# Reading a nanobody interface on the S1 domain of exoribonuclease 2

The target was the S1 motif domain of exoribonuclease 2, an RNA-degrading enzyme, from Vibrio vulnificus. The site lay across several beta strands and their neighbouring loops, where hydrophobic side chains sat among polar and acidic ones. All structures and binding effects below were computed with a model, not measured.

Target sequence: QTLFTGEIFDINRAGMRIRLLENGAAAFIPGSLIIDNKERIECNGDLGTVSIDKEVVYKLGDVLEVVLADVNQENRSLVAKPT

Starting nanobody (VHH): DVQLVESGGGLVQPGGSLRLSCAASESILSKMLLAWYRQGPGEQRELVAVINVQGITRYADSVKGRFTISRDNAKNMVYLLMSNLRPEDTAVYYCNRGNRNPWGQGTQVTVSS

A model of the two together, with the target as the first chain:
């Protein structure tokens, strides 16, 4: 699988939007692909943070390694998953 | 998992320079994203600079033009060259694979006259 580097530019309740450094493309990381347990994760758009077990793990401007998971045909977006 | 160790911190006067080093226990730093973070007194840890596998770099706005991240694959090292240091750069500096546990102990940088 090809590795990409994403820079987080937006956070909402559903997850994180990232910009790939390699090609400038935008992708979405759903909270369920960060951790498959919705009770442990909080994506807070007002604070610009993602927390796991009440500990901030990501915030706006952070970078992470991702792989592309799939293309969302309904809204023509790329989906990414943290490695 | 890979153990990352920070070094090179110290006391420096404003306007001075330091080079921080990030070493790994295994020769894999050329195959991973590496980033420098810093944490000042009473503050959250914040991203300072990143370098990815392809050598693409990004910097926090507060350090652009003053800090340079680099990788030396032959020595299996990642560096942060800090120039024109200011008192507000005082912090514990950490290298990490992108905000992932575990964190190292960091290296203290103190900019003071």
């Amino acid at each position: 699988q090809t590795l990409f580097t994403g820079e987080i530019f937006d956070i909402n309740r559903a997850g994180m939007r990232i910009r790939l450094l390699e090609n400038g493309a935008a992708a979405f990381i759903p909270g369920s692909l960060i951790i498959d347990n919705k009770e442990r994760i909080e994506c807070n758009g007002d604070l610009g943070t993602v927390s796991i077990d009440k500990e901030v793990v990501y915030k706006l401007g952070d970078v992470l390694e991702v792989v592309l998971a799939d293309v969302n045909q309904e809204n023509r977006s790329l989906v990414a998953k943290p490695t | 998992d890979v153990q990352l160790v920070e070094s090179g911190g110290g006391l420096v006067q404003p306007g001075g320079s330091l080079r921080l080093s990030c070493a790994a226990s295994e020769s894999i730093l050329s195959k991973m994203l590496l980033a420098w973070y810093r944490q000042g007194p009473g503050e959250q840890r914040e991203l300072v600079a990143v370098i990815n596998v392809q050598g693409i770099t990004r910097y926090a706005d507060s350090v652009k033009g003053r800090f340079t991240i680099s990788r030396d694959n032959a020595k299996n090292m990642v560096y942060l060259l800090m120039s024109n240091l200011r008192p507000e750069d005082t912090a514990v500096y950490y290298c990490n694979r992108g905000n992932r546990n575990p964190w190292g102990q960091g290296t203290q940088v103190t900019v003071s006259s």

Numbering runs sequentially along each chain and follows no antibody scheme. Target residues are always labelled as such, and all others belong to the nanobody.

At the start, Leu33 in CDR1 rested against target Thr5, Val63 and Glu65. In CDR2, Asn52 hydrogen-bonded to target Thr5 and Glu22, while Arg58 formed a salt bridge with target Glu7 and lay against target Leu21. Each design was built on the running best and compared with it.

## Design 1

With alanine in place of Leu33 (CDR1) and isoleucine in place of Arg100 (CDR3), predicted affinity decreased sharply. The model could no longer place the nanobody reliably. Alanine would leave much of leucine's space against target Thr5, Val63 and Glu65 empty, but Arg100, which had no stable contact, may have mattered too.

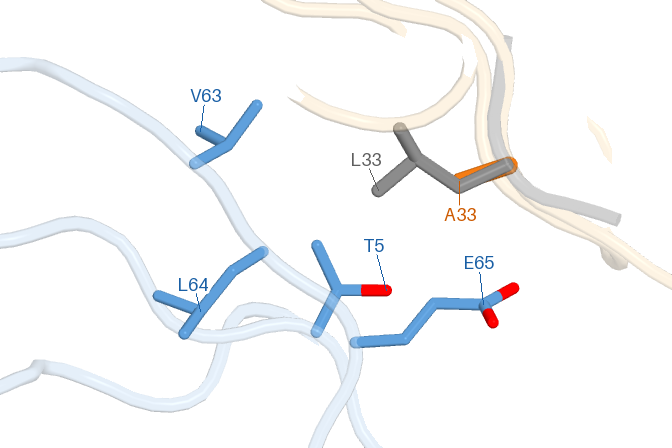
Alanine in place of Leu33, overlaid on the earlier pose near target Thr5, Val63, Leu64 and Glu65, with the old side chain gray, the new one orange and target residues blue. Each close-up shows one of several predicted models, with close polar atoms joined by dashes; the description keeps to bonds found in a majority of the models.

## Design 2

Isoleucine in place of Met32, in CDR1, was predicted to be neutral. Both side chains only grazed target Glu65, so exchanging one hydrophobic residue for another at this edge probably had little to disturb. The starting design remained the running best.

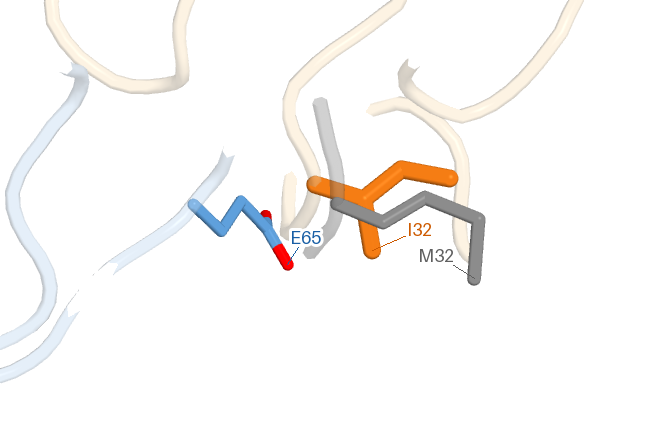
Isoleucine in place of Met32, beside target Glu65.

## Design 3

Asparagine in place of Arg100 made the nanobody far less likely to bind, by the model. No dependable pose emerged. Since Arg100 had held no persistent contact, the contacts did not explain this. Its length or positive charge may have helped near an acidic surface.

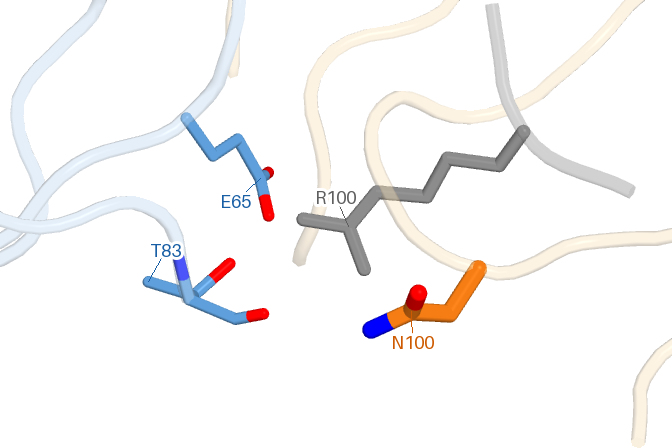
Asparagine in place of Arg100, overlaid on the earlier pose near target Glu65 and Thr83.

## Design 4

The modelled interface deteriorated severely with tyrosine in place of Leu33. Leucine's fit against target Thr5, Val63 and Glu65 gave way to an uncertain pose. This mutation came alone, so position 33 was responsible, plausibly because a large, rigid ring could not fit where a branched aliphatic chain had.

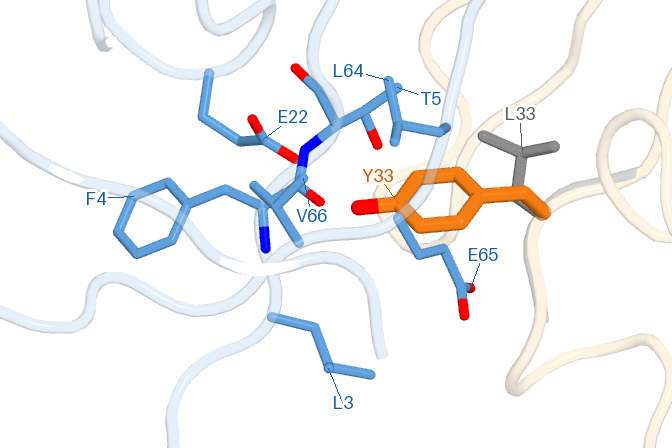
Tyrosine in place of Leu33, overlaid on the earlier pose among target residues including Thr5, Glu22, Leu64 and Glu65.

## Design 5

Phenylalanine in place of Leu33, with aspartate in place of Asn99 in CDR3, was predicted to be strongly deleterious. The model found no convincing arrangement for the pair of proteins. The ring may have crowded leucine's site, and Asn99 had lightly touched target Asp62, which could repel an aspartate. Either mutation might have been enough.

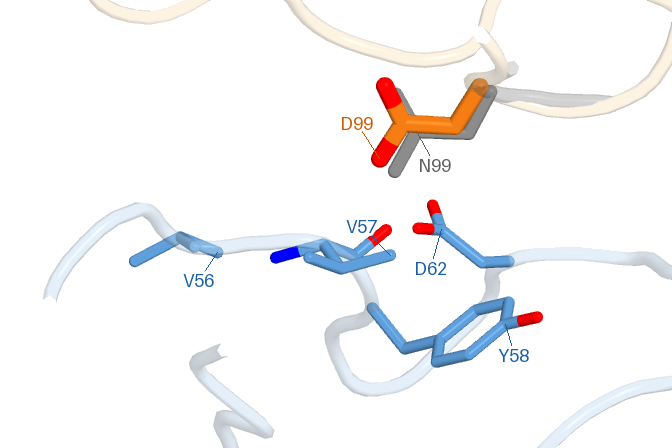
Aspartate in place of Asn99, overlaid on the earlier pose near target Val56, Val57, Tyr58 and Asp62.

## Design 6

With arginine in place of Leu33 and glycine in place of Gln54 (CDR2), the modelled interaction got much weaker. The pose became unreliable. Although target Glu65 offered an opposite charge, arginine may have been too long and polar to sit against target Thr5 and Val63. Gln54 had no lasting contact, though glycine could have loosened its loop.

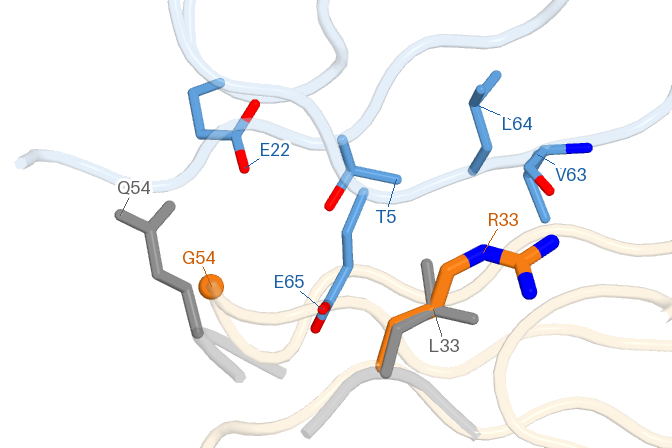
Arginine in place of Leu33 and glycine in place of Gln54, overlaid on the earlier pose near target Thr5, Glu22, Val63, Leu64 and Glu65.

## Design 7

Alanine in place of Val53 and aspartate in place of Gly55, both in CDR2, increased predicted affinity. Position 53 lost its faint touch on target Glu65, and position 55 had no regular contact before or after. Elsewhere, Arg97 in CDR3 gained a salt bridge to that same glutamate.

The benefit therefore looked indirect, perhaps from a small change in how the nanobody sat, and could not be assigned to either mutation. Both were carried into the new running best.

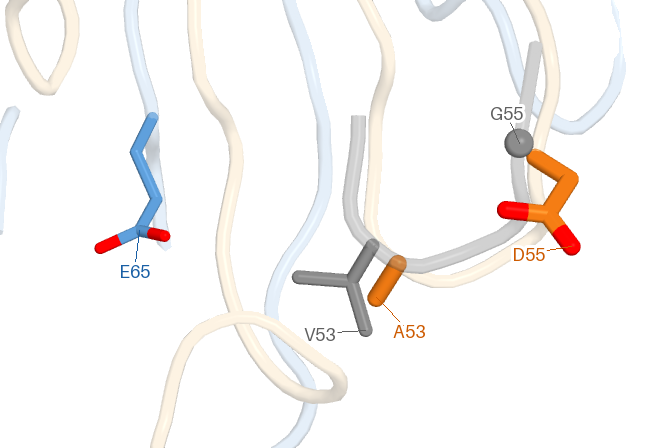
Alanine in place of Val53 and aspartate in place of Gly55, with target Glu65.

## Design 8

Isoleucine in place of Leu29 and alanine in place of Leu33, both in CDR1, caused a large decrease in predicted affinity. No trustworthy pose remained. Leu29 had made no consistent contact, whereas Leu33 had pressed on target Thr5 and Val63. Losing that packing was the likelier cause, although alanine was not tested alone.

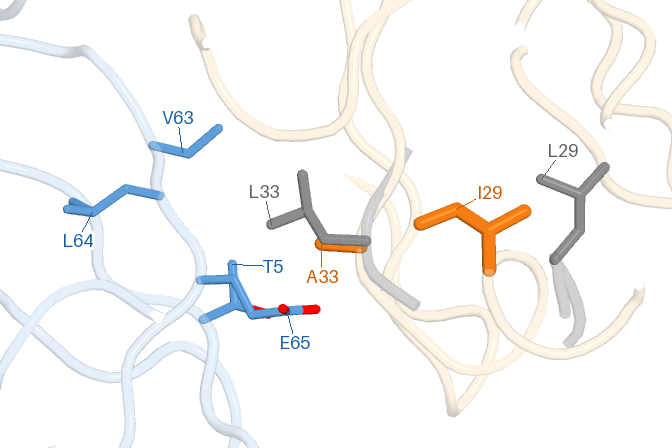
Alanine in place of Leu33 and isoleucine in place of Leu29, overlaid on the earlier pose near target Thr5, Val63, Leu64 and Glu65.

## Design 9

The modelled interface improved with leucine in place of Val50, in CDR2. Valine had reached only target Val63, while leucine touched both it and target Leu21. Leu33 also gained packing against target Leu64 and Glu65. One extra carbon apparently let the side chain span two hydrophobic residues and helped seat CDR1. This became the running best.

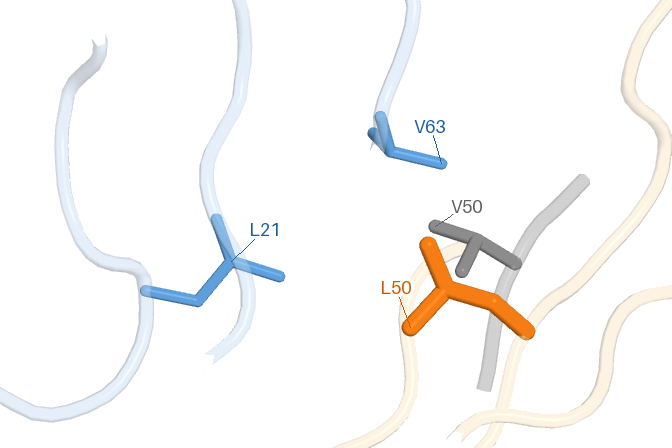
Leucine in place of Val50, with target Leu21 and Val63.

## Design 10

Arginine in place of Gln54, together with threonine in place of Arg100, left the nanobody much less likely to bind, by the model. Its placement became uncertain.

By now both original residues had partners. Gln54 hydrogen-bonded to the backbone of target Leu3, and Arg100 formed a salt bridge with target Glu65 and hydrogen bonds to target Thr83, including its backbone. Short, uncharged threonine could hardly replace that network, though the change at 54 may also have contributed.

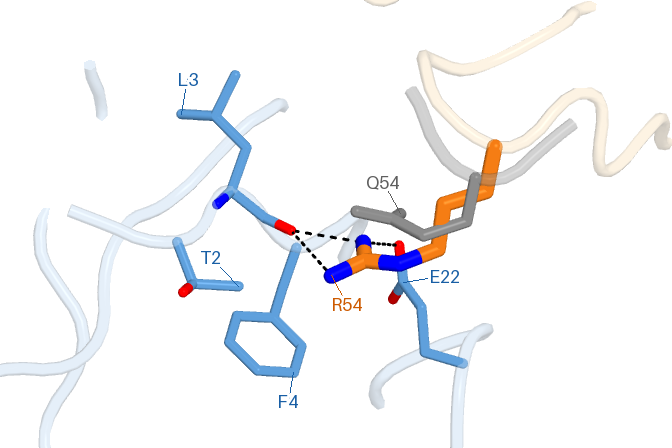
Arginine in place of Gln54, near target Thr2, Leu3, Phe4 and Glu22.

## Design 11

Valine in place of Asn99 weakened the modelled interaction. Asparagine had hydrogen-bonded to target Asp62 and the backbone of target Val57. Valine merely leaned on target Tyr58 and Asp62. Its side chain cannot form hydrogen bonds, and the added packing apparently did not repay their loss.

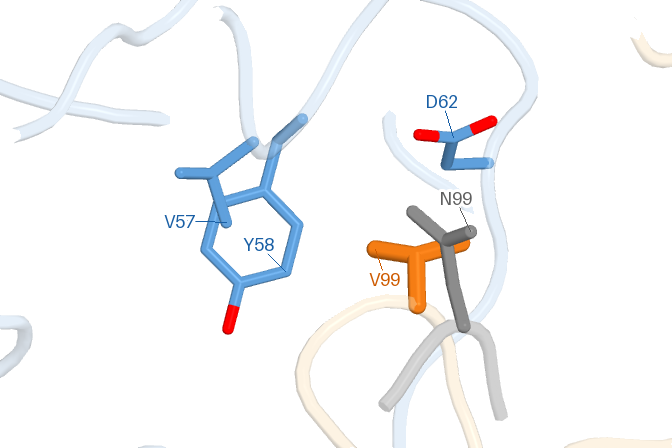
Valine in place of Asn99, near target Val57, Tyr58 and Asp62.

## Design 12

Histidine in place of Arg97 and proline in place of Gly98, both in CDR3, were together predicted to be deleterious. The salt bridge to target Glu65 became simple packing, as expected of shorter, mostly uncharged histidine. Proline made fuller contact with target Val63 than glycine had, but Arg100 lost a hydrogen bond to target Thr83. Lost charge, a stiffer loop or both could account for the result.

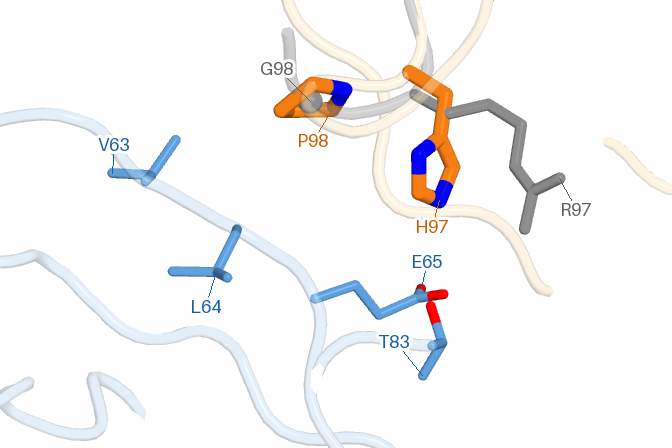
Histidine in place of Arg97 and proline in place of Gly98, near target Val63, Leu64, Glu65 and Thr83.

## Design 13

Predicted affinity increased with arginine in place of Asn101, in CDR3. Asparagine had found no steady partner. Arginine lay along target Glu55, formed a salt bridge with it and hydrogen-bonded to the backbone of target Val56. Its reach and charge seemed to bring an unused acidic patch into the interface, and the design became the running best.

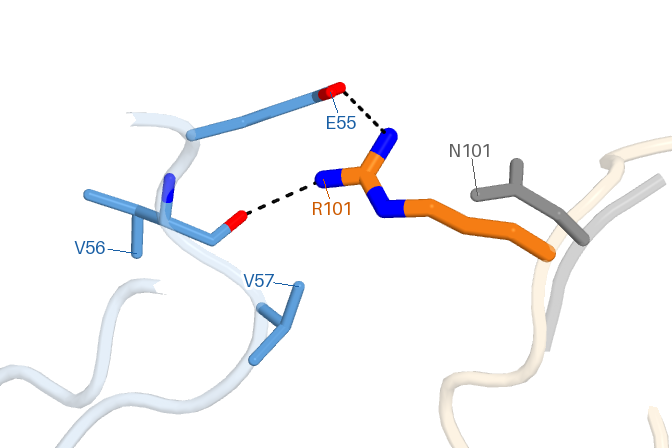
Arginine in place of Asn101, with target Glu55, Val56 and Val57.

## Design 14

With serine in place of Arg97 and arginine in place of Gly98, the modelled interface deteriorated greatly. Serine lost the salt bridge to target Glu65, and the new arginine only brushed target Tyr58, Val63 and Leu64. Arg100 lost its own bridge to target Glu65 and a hydrogen bond to target Thr83, while Asn99 let go of the target Val57 backbone.

Framework Arg45 also came near the like charge of target Lys59. New packing by Leu33 and Arg100 did not compensate. Net charge was unchanged, which suggested that placement mattered more.

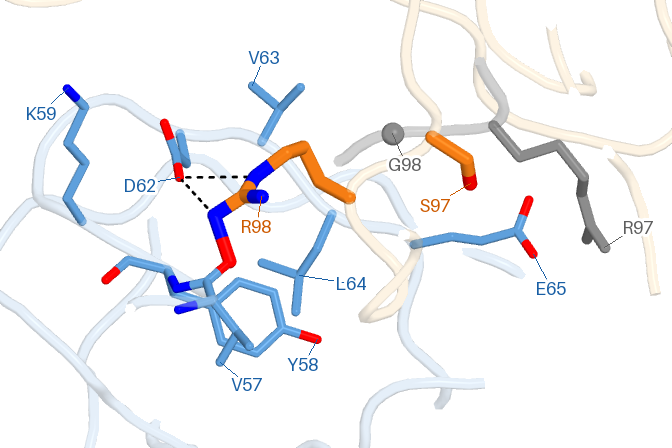
Serine in place of Arg97 and arginine in place of Gly98, near target residues including Tyr58, Val63, Leu64 and Glu65.

## Design 15

Threonine in place of Leu50 and histidine in place of Arg101 decreased predicted affinity. Threonine kept target Val63 but fell short of target Leu21. Histidine scarcely met target Glu55, giving up the salt bridge and the bond to the target Val56 backbone. Nearby packing shifted, and Asn99 lost its hydrogen bond to target Asp62. Both mutations removed contacts, so their shares could not be separated.

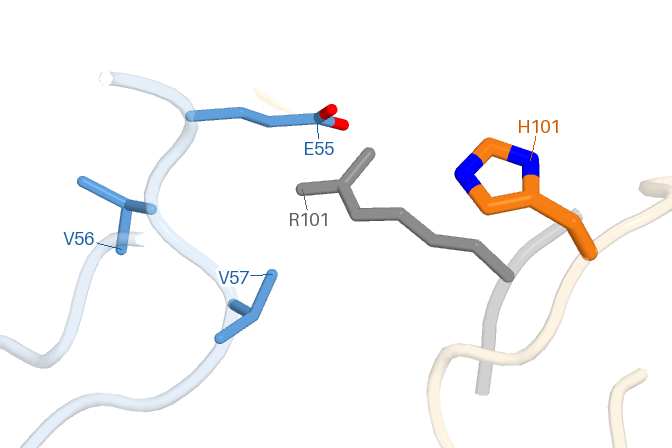
Histidine in place of Arg101, near target Glu55, Val56 and Val57.

## Design 16

Phenylalanine in place of Arg58, in CDR2, was predicted to be highly deleterious. Arginine had lain against target Leu21, whereas the ring settled on target Glu7, a poor partner for a nonpolar group. Leu33 lost its packing on target Leu64 and Glu65 and its backbone hydrogen bond to the latter. Arg45 gained a backbone bond to target Lys59, hinting that the whole nanobody had shifted.

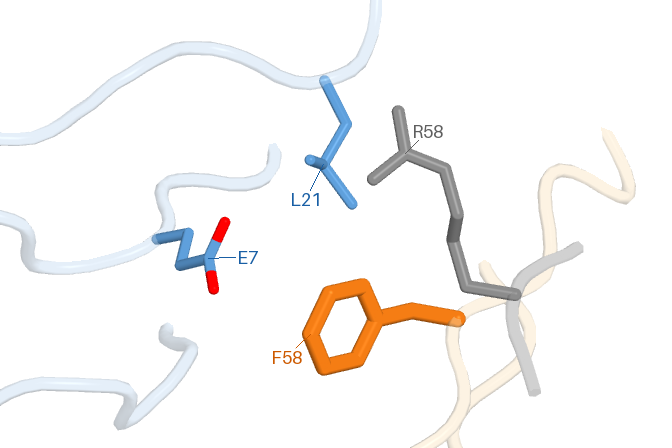
Phenylalanine in place of Arg58, with target Glu7 and Leu21.

## Design 17

The modelled interaction got weaker with valine in place of Leu50, a return to the original residue. Valine held target Val63 but missed target Leu21, and Leu33 lost its packing on target Leu64 and Glu65. Ile56 picked up target Leu21 and Arg45 bonded to target Lys59, without making up the difference. This mirrored design 9 and supported the case for leucine's reach.

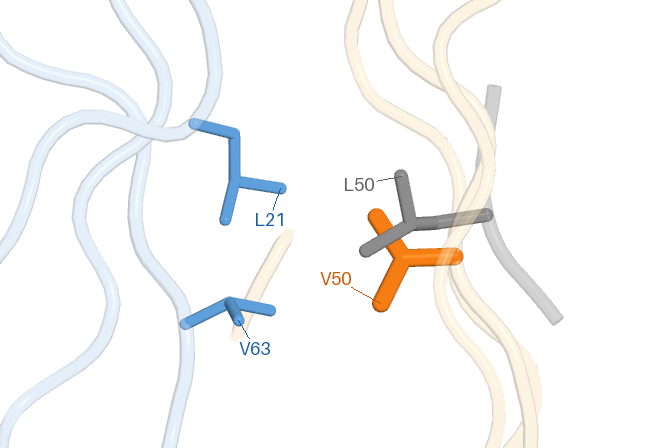
Valine in place of Leu50, with target Leu21 and Val63.

## Design 18

Leucine in place of Ile56, in CDR2, left predicted affinity essentially unchanged. The side chain moved its contact from target Glu22 to target Leu21, apparently an even trade between two isomers. The running best kept isoleucine.

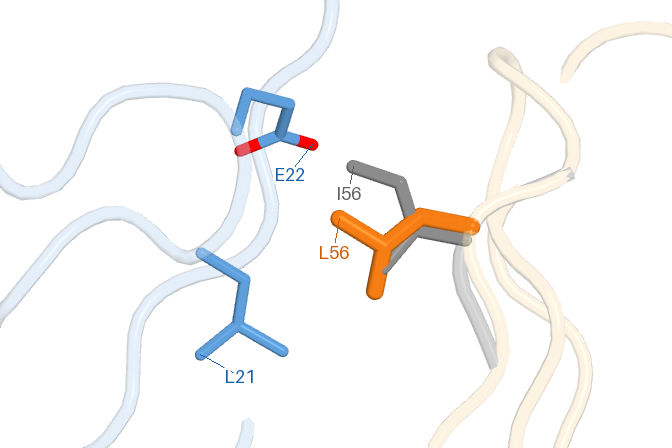
Leucine in place of Ile56, beside target Leu21 and Glu22.

## Design 19

Valine in place of Leu34 (CDR1) and threonine in place of Asn52 (CDR2) made the nanobody more likely to bind, by the model. Asparagine had hydrogen-bonded to target Thr5 and Glu22. Threonine kept the bond to the glutamate and packed against both, as suits a side chain with a hydroxyl and a methyl group.

Position 34 had no sustained target contact in either form, but an internal effect could not be excluded. Both mutations were kept.

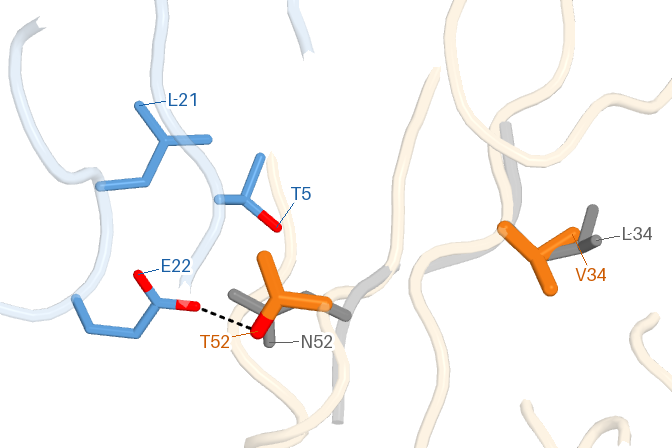
Threonine in place of Asn52 and valine in place of Leu34, with target Thr5, Leu21 and Glu22.

## The overall best design

Design 19 was the overall best, with a confidently modelled interface and far higher predicted affinity than the start. It carried Val34, Leu50, Thr52, Ala53, Asp55 and Arg101.

Final nanobody: DVQLVESGGGLVQPGGSLRLSCAASESILSKMLVAWYRQGPGEQRELVALITAQDITRYADSVKGRFTISRDNAKNMVYLLMSNLRPEDTAVYYCNRGNRRPWGQGTQVTVSS

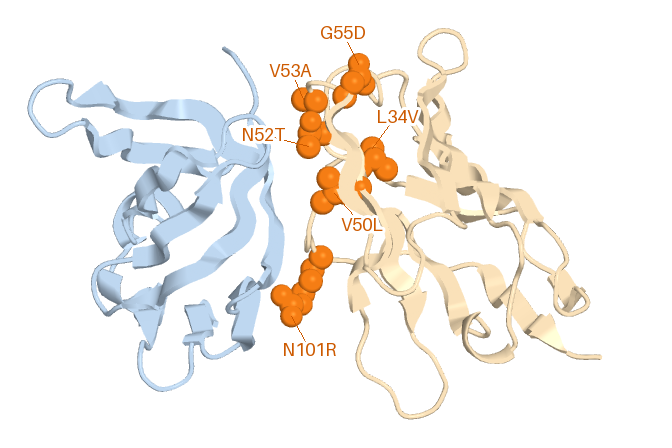
The final complex, with the target pale blue, the nanobody pale orange and side chains that differ from the start as orange spheres.

## What this target wanted from a binder

The predictions favored an aliphatic centre of the right size. Leu33 covered target Thr5, Leu64 and Glu65, Leu50 spanned target Leu21 and Val63, and framework Leu47 added to the packing on the latter. Beside them, Thr52 and Gln54 supplied hydrogen bonds to target Glu22 and the target Leu3 backbone, while Arg58 both packed against target Leu21 and bonded to its backbone.

In CDR3, they favored long cationic side chains and hydrogen-bond donors: Arg97 for target Glu65, Asn99 for target Asp62, Arg100 for target Thr83 and Arg101 for target Glu55. Positions 32 and 56 tolerated conservative hydrophobic swaps.

They argued against an aromatic ring at 33 or 58, a shorter side chain at 50, valine at 99 and asparagine at 100. Every design that replaced Leu33 or removed a CDR3 arginine fared worse in the model, although most of those carried a second mutation.